# Side-chain replacements in an antibody Fv against an Arthrobacter DUF4398 protein

The target was a DUF4398 domain-containing protein from Arthrobacter.

Target sequence: MSRLRMVSVAAVLLAGTALTGCESAGLEPGTAEELQGEVSAVTEAASAGRYQEALQDLDDLTVRLETATRQGEVSANRGQRIGEAIDAVRLSLETEISLQK

Starting Fv, with heavy (HC) and light (LC) chains each numbered sequentially: VH: QVQLVQSGAEVKKPGASVKVSCKAFGYNFKVYSIHWVRQAPGQGLEWVGWIFPYDGDTNYAQKFQGRVTMTRDTSISTAYMELSRLRSDDTAVYYCARGKGPGGQPGTLEYWGQGTMVTVSS VL: DIQMTQSPSSVSASVGDRVTIACRASQSIDDNLNWYQQRPGKAPQLLIYAASSLQSGVPSRFSGSGSGTDFTLTINSLQPEDFATYYCQQNYSEPITFGGGTKLEIK

Predicted structure:
């Protein structure tokens, strides 16, 4: 049920954090690297079926994004897009946890 | 289910302060911003500001800077807005709302509290 | 600050009608435009986000379109529960700003 969904979730997070432009495109390269590392942690835990751990990792990503946005390392527009991706993944993870019970 | 429950109506005199609470249920309170929006009787919506509960960081609309203080208590999943030196034109319903996604920056206000009427009259 | 201008300020319509509501931003906000419904005595509720994305649980008769500065909310086949006030709101930059609202009344 969920591996195809988890692949879609990972693609959404990666697209939301991917940087192909310059720093003026709203995401500093060092910050992009950190966010991508945290996305990898969520993706790994989710693909292994460790959904509670993935949810905790998603919370860590959420706080890092908020901090980066406040510090100007992520533009408001880019931050909102990444936040929407996080929200979609959270719903997917919560659904998977619910189905396990 | 995400739910925001606000404190009850307040009647205040000019010059006083009011503190409105917003208790959150059904999600991780610390990782989503809480925005405050007010609506004077018969009028539109006006953004007051936001708080990020994780670290307590805030941003206020310039109109309220110096009169509003937003705080939170993460142990009871509750956000607060205090408005001081009240004037009659502060009479409004005050709403708390949770952003759809992370970031205390401008957002999409997905879940709203029921509102708290604050009446300022002499 | 980004000013949001809604038109019309009010509209009378009958059950079953199609209604469109316009919202204009004073500068380009890309697709950072949200729509809210407020029934009398109730808190606003999110209808549309990112200009055209339908919020979970919102009936498909609601749709949003536009980008840049000009945006439209469309309600197809009005129902009795749709008589409310509608607000647009930009979240491109702070301060967050709302349109003045459009009151939809039963004819």
């Amino acid at each position: 049920m969920s591996r195809l969904r988890m692949v879609s979730v990972a693609a959404v997070l990666l697209a939301g954090t991917a940087l192909t432009g310059c720093e003026s495109a709203g995401l500093e390269p060092g910050t992009a690297e950190e966010l991508q590392g945290e996305v990898s942690a969520v993706t790994e835990a989710a693909s292994a079926g460790r959904y509670q751990e993935a949810l905790q990792d998603l919370d860590d990503l959420t706080v890092r994004l908020e901090t980066a946005t406040r510090q100007g390392e992520v533009s408001a527009n880019r931050g909102q897009r990444i936040g929407e991706a996080i929200d979609a993944v959270r719903l997917s993870l919560e659904t998977e946890i619910s189905l396990q019970k | 289910q995400v739910q925001l429950v606000q404190s009850g109506a307040e009647v205040k005199k000019p010059g006083a302060s009011v503190k409105v609470s917003c208790k959150a249920f059904g999600y991780n309170f610390k990782v989503y911003s809480i925005h405050w929006v007010r609506q004077a009787p018969g009028q539109g919506l006006e953004w007051v500001g936001w708080i990020f509960p994780y670290d307590g960081d805030t941003n206020y609309a310039q109109k309220f800077q110096g009169r509003v203080t937003m705080t939170r208590d993460t142990s009871i999943s509750t956000a607060y807005m205090e408005l001081s030196r009240l004037r009659s034109d502060d009479t409004a319903v005050y709403y708390c709302a949770r952003g759809k996604g992370p970031g205390g920056q401008p957002g999409t206000l997905e879940y709203w509290g029921q509102g708290t009427m604050v009446t300022v009259s002499s | 600050d980004i000013q949001m201008t809604q038109s019309p300020s009010s509209v009378s319509a009958s059950v079953g009608d199609r209604v469109t509501i316009a919202c204009r931003a004073s500068q380009s906000i890309d697709d950072n435009l949200n729509w809210y419904q407020q029934r009398p005595g109730k808190a606003p509720q999110l209808l549309i986000y990112a200009a055209s994305s339908l919020q979970s649980g919102v009936p498909s008769r609601f749709s949003g379109s536009g980008s840049g500065t000009d945006f439209t909310l469309t309600i197809n086949s009005l129902q009795p529960e749709d008589f409310a006030t509608y607000y647009c709101q930009q979240n491109y930059s702070e301060p967050i700003t709302f349109g003045g609202g459009t009151k939809l009344e039963i004819k």

All structures and binding changes described here were predicted by computation, not observed in experiments.

## The flanks of CDR-H3 and the neighboring CDR-L3

The first candidate, HC R98H, had a neutral predicted effect on binding. At the base of CDR-H3, neither arginine nor histidine made a lasting contact with the target. Elsewhere, HC V31 gained contact with target V63 and HC Q105 formed a hydrogen bond to target Q80, while HC G103 lost its backbone hydrogen bond to target E66. These shifts may have offset one another, and the starting design remained the incumbent.

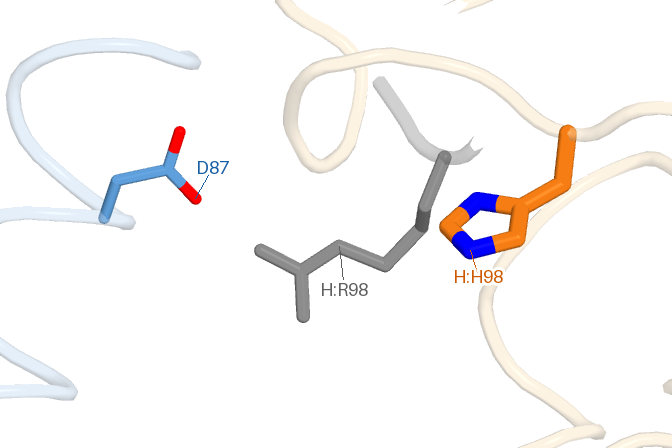
HC R98H is shown with target D87, with the old side chain in gray, the new one in orange and the target in blue. Throughout, dashed lines are the polar contacts of just the one model drawn; the description keeps to bonds found in a majority of the models.

The HC T108I variant was predicted to be about as good a binder as the incumbent. Threonine and isoleucine both only grazed target Q80 from this CDR-H3 position, so the more hydrophobic side chain probably had little surface to bury. The replacement was not kept.

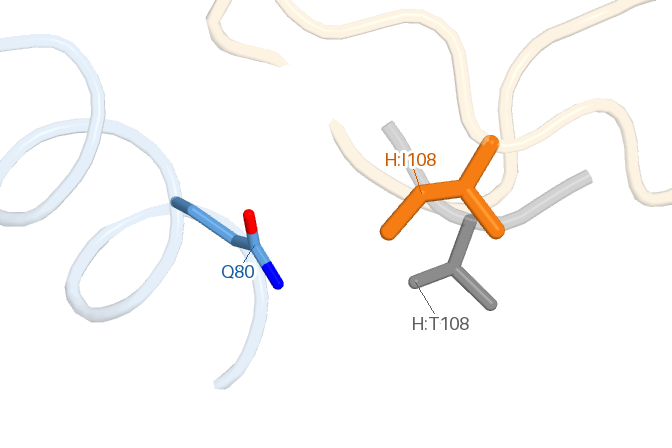
HC T108I is shown with target Q80.

When LC N91D was put into the binder, predicted affinity fell. The asparagine, in CDR-L3, had no persistent target partner, and the variant could not be placed reliably on the target, so the contacts did not explain the loss. A new negative charge may have been unwelcome near a largely acidic site.

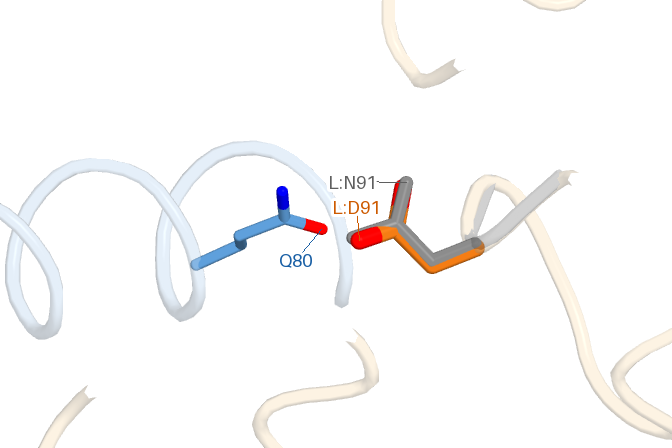
LC N91D is shown with target Q80, with the variant laid onto the earlier design's pose.

## CDR-H2 and the CDR-H3 tip around target E66 and R70

Against the target, HC G103Y was predicted to perform worse than the incumbent. The glycine had used its backbone to hydrogen-bond to target E66, whereas the tyrosine variant had no dependable binding geometry. Glycine allows tight turns and close approaches, and a bulky ring may have prevented either at the tip of CDR-H3.

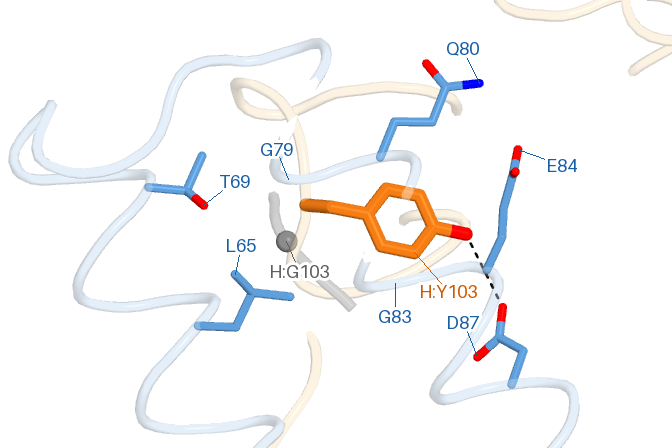
HC G103Y is shown with target residues including L65, T69, Q80 and G83.

For the candidate HC W50K + HC G103R, the computed effect on binding was unfavorable. In the incumbent, HC W50 in CDR-H2 lay against target R70, and HC G103 bonded to target E66. The variant's contacts were too uncertain to read. Lysine would put a positive charge beside the target arginine, and arginine at HC 103 would remove the glycine's flexibility, so either replacement could have been responsible.

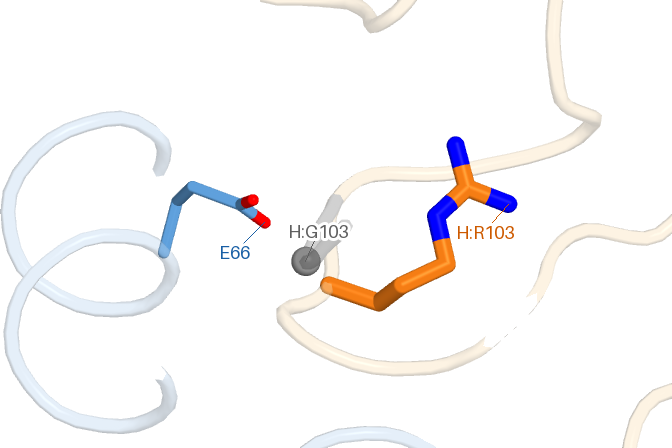
HC G103R is shown with target E66.

The HC D55R variant was modelled as a worse binder than the incumbent. This CDR-H2 aspartate had formed a salt bridge with target R70, as had nearby HC D57. No trustworthy arrangement emerged for the variant, but reversing the charge plausibly turned an attraction into a repulsion.

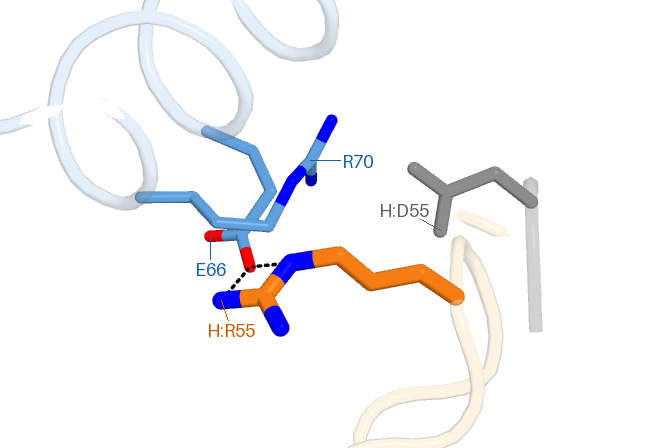
HC D55R is shown with target E66 and R70.

With HC P102Y in the binder, predicted affinity held about level. The CDR-H3 proline had rested against target T62, G83 and I86. Tyrosine kept the contacts with target T62 and G83, and HC V31 picked up target V63. An aromatic ring apparently could cover much the same patch as proline, but it brought no advantage, and the starting design was still the incumbent.

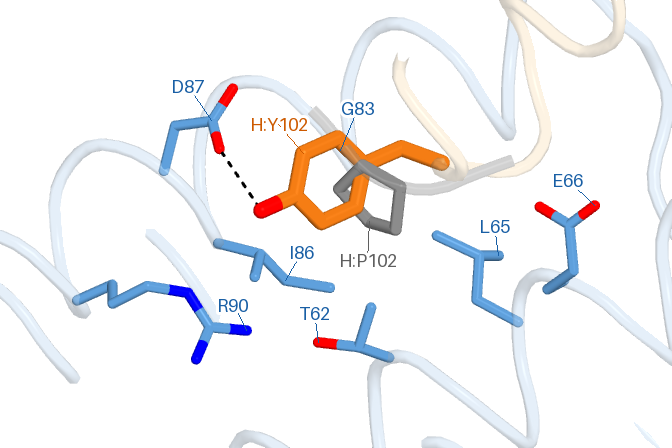
HC P102Y is shown with target residues including T62, G83 and I86.

Against the target, HC W50H + LC N32T was predicted to outperform the incumbent, and it took that place. Histidine gave up the tryptophan's contact with target R70. In CDR-L1, the asparagine had only brushed target N77, and threonine had no regular partner. Meanwhile, HC V31 gained contact with target V63 and HC Q105 with target Q80, while HC P102 lost target I86.

Neither new side chain engaged the target, so their contacts did not explain the gain. This candidate alone could not show which replacement deserved the credit.

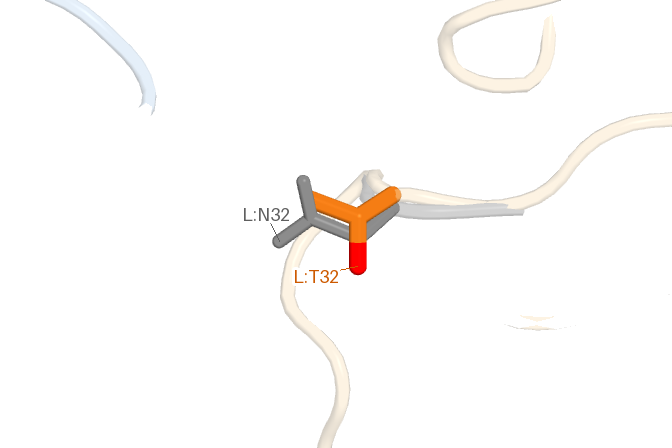
LC N32T is shown with the old binder laid onto the new pose and no target residue near enough to draw.

## CDR-H3 and CDR-H1 across the target's helices

The replacement HC G104R had a favorable predicted effect on binding and was carried forward. Glycine had only skimmed target A76, G79 and Q80. Arginine lay along target Q80 and G83 and formed a salt bridge with target D87. Next door, HC Q105 exchanged its contact with target Q80 for a hydrogen bond to target E66, while HC D57 lost its packing against target R70.

A glycine in a helix, such as target G83, leaves room for another chain to approach. Arginine probably suited this spot because its long stem could cover that opening while its charged tip reached the aspartate one turn along.

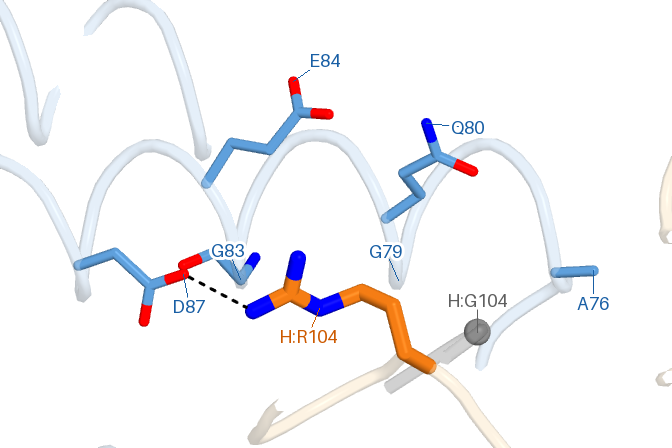
HC G104R is shown with target residues including Q80, G83 and D87.

The HC P102V variant was predicted to be a far worse binder than the new incumbent. Proline by then nestled against target T62, L65 and E66, of which valine retained only T62. HC R104 also lost both its contact with target G83 and its salt bridge to target D87, suggesting that the loop had shifted. Tyrosine had been tolerated here in the starting design, so the trouble may have been valine's branching close to the backbone, or a greater need for proline once HC R104 was present.

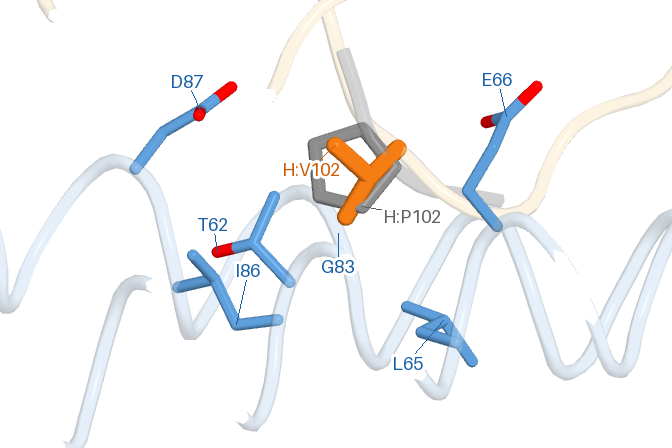
HC P102V is shown with target residues including T62, L65, E66 and D87.

When HC N28K + LC S53Y went into the binder, computed affinity dropped. The CDR-H1 asparagine had sat against target D59 and hydrogen-bonded to it, whereas lysine made only glancing contact with target Q56 and D59. In CDR-L2, serine had no stable contact, and tyrosine scarcely reached target Q80. A new backbone-to-backbone hydrogen bond between HC G103 and target Q80 did not rescue the candidate.

The lost bond to target D59 was a plausible cause, though the replacements were not tested separately. Placing a lysine near an aspartate had not been enough to create a salt bridge.

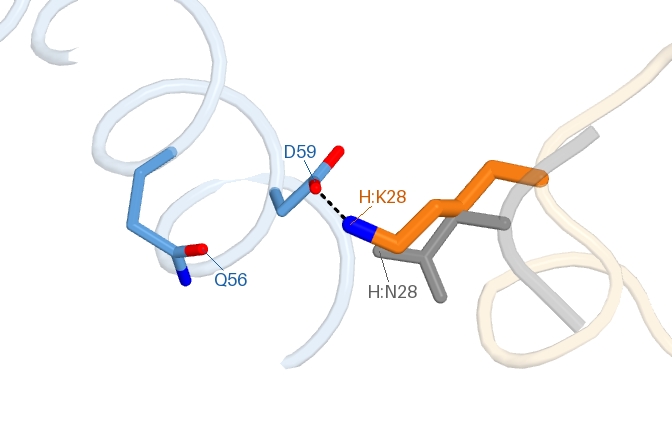
HC N28K is shown with target Q56 and D59.

Against the target, HC P102I + HC R104G performed far worse than the incumbent in the predictions. Isoleucine touched target T62 and E66 but missed L65. Glycine surrendered the salt bridge to target D87 and made only faint contact with target T69, A76 and G79. HC Q105 also lost its hydrogen bond to target E66, and added packing of HC Y32 with target R90 and HC D57 with target R70 did not compensate. Both replacements probably contributed, since isoleucine branches like valine and the glycine undid an earlier gain.

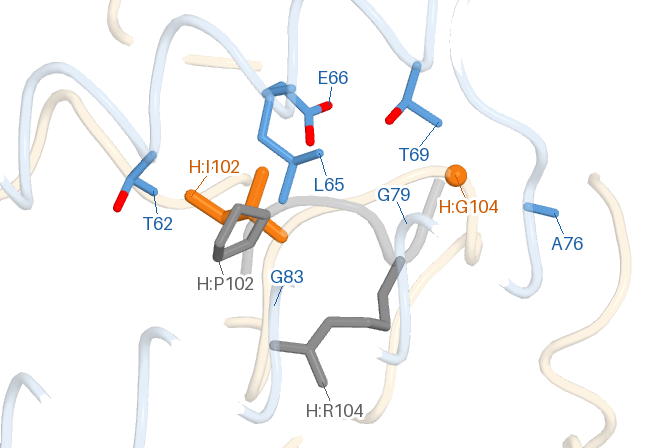
HC P102I + HC R104G is shown with target residues including T62, L65, E66 and G83.

## The helix face from target T62 to R70

For HC H50W, the predicted effect on binding was favorable, and this candidate became the incumbent. Histidine had made no sustained contact, while the restored tryptophan again lay against target R70. HC Q105 also gained a hydrogen bond to target T69. The broad, electron-rich indole ring likely offered the arginine a better surface than the smaller histidine could.

This result also suggested that LC N32T had supplied the benefit of the earlier pair, although it was never tested alone. A replacement accepted as part of a pair is worth retesting by itself.

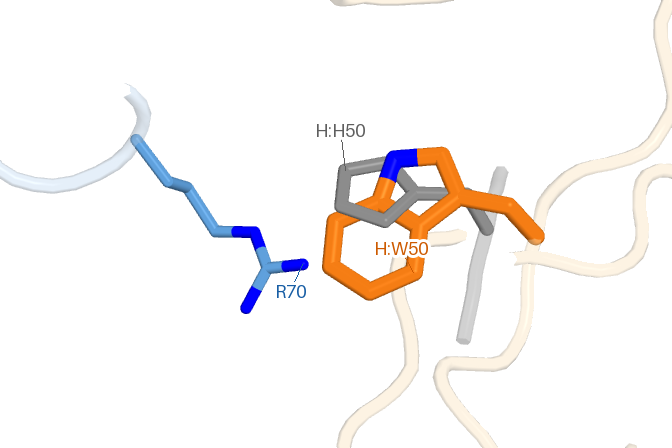
HC H50W is shown with target R70.

Tried on this incumbent, HC P102V was again predicted to be a far worse binder. Proline had still contacted target T62, L65 and E66, and this time the valine variant could not be positioned with any certainty. Restoring HC W50 evidently had not made the loop tolerant of valine.

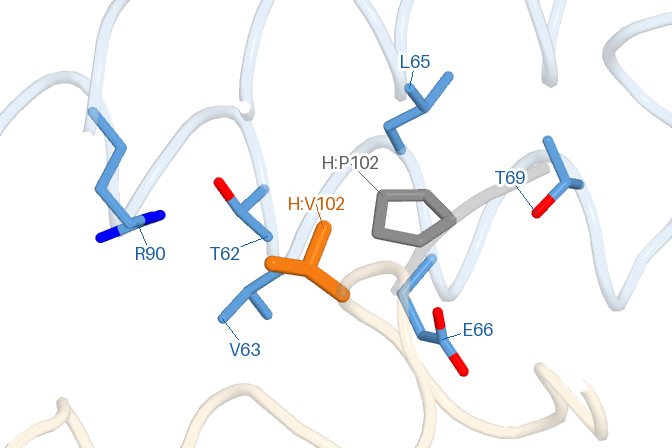
HC P102V is shown with target residues including T62, L65 and E66, with the variant laid onto the earlier design's pose.

When HC Q105L was put into the binder, predicted affinity fell sharply. The CDR-H3 glutamine had leaned on target E66 and hydrogen-bonded to its backbone and side chain, as well as to target T69. The variant's placement was unresolved. Leucine has similar bulk, but its side chain cannot form hydrogen bonds, so loss of this polar network was the likely cause.

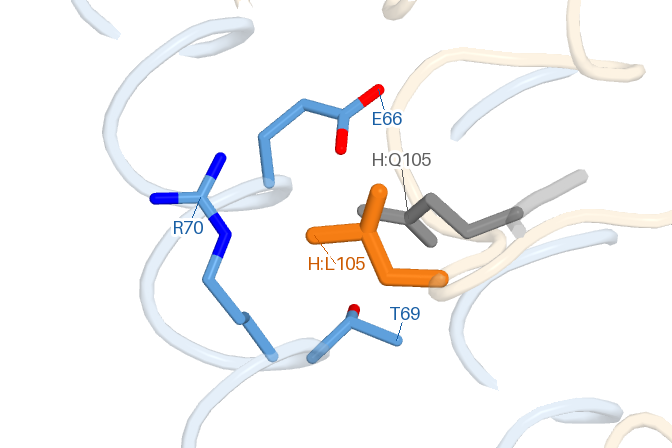
HC Q105L is shown with target E66, T69 and R70.

## The interface as a whole

The best design was the incumbent established by HC H50W, which differed from the start only by HC G104R + LC N32T. It was predicted to bind far better than the starting Fv, and its interface was modelled with moderate confidence.

Final sequence: VH: QVQLVQSGAEVKKPGASVKVSCKAFGYNFKVYSIHWVRQAPGQGLEWVGWIFPYDGDTNYAQKFQGRVTMTRDTSISTAYMELSRLRSDDTAVYYCARGKGPGRQPGTLEYWGQGTMVTVSS VL: DIQMTQSPSSVSASVGDRVTIACRASQSIDDTLNWYQQRPGKAPQLLIYAASSLQSGVPSRFSGSGSGTDFTLTINSLQPEDFATYYCQQNYSEPITFGGGTKLEIK

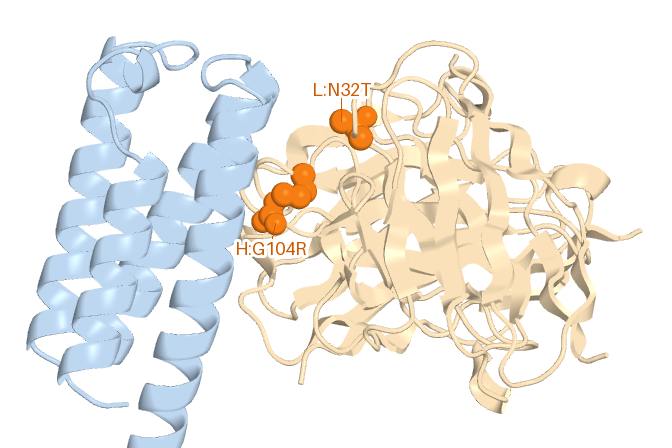
The whole final complex is shown with the target in pale blue, the binder in pale orange and the side chains from HC G104R + LC N32T as orange spheres.

The predictions favored a CDR-H3 that fitted closely against the target's helices. That meant proline at HC 102 against target T62, L65 and E66, and a flexible glycine at HC 103. It also meant a long, positive arginine at HC 104 reaching target D87, and a hydrogen-bonding glutamine at HC 105 for target E66 and T69. HC K100, which was never varied, also formed a salt bridge with target D87.

Around target R70, they favored a large aromatic ring at HC 50 and acidic neighbors. HC D57 held the salt bridge in the final model, and aspartate was preferred to arginine at HC 55. HC V31, F52 and Y54 covered target V63, and HC Y32 bonded to target R90, although no alternatives were tried at these positions. HC N28 supplied a hydrogen bond to target D59, while the support for threonine at LC 32 was indirect.

The predictions weighed most heavily against valine, and probably isoleucine, at HC 102, and against nonpolar leucine at HC 105. They also disfavored bulk at HC 103, positive charge facing target R70, and aspartate at LC 91.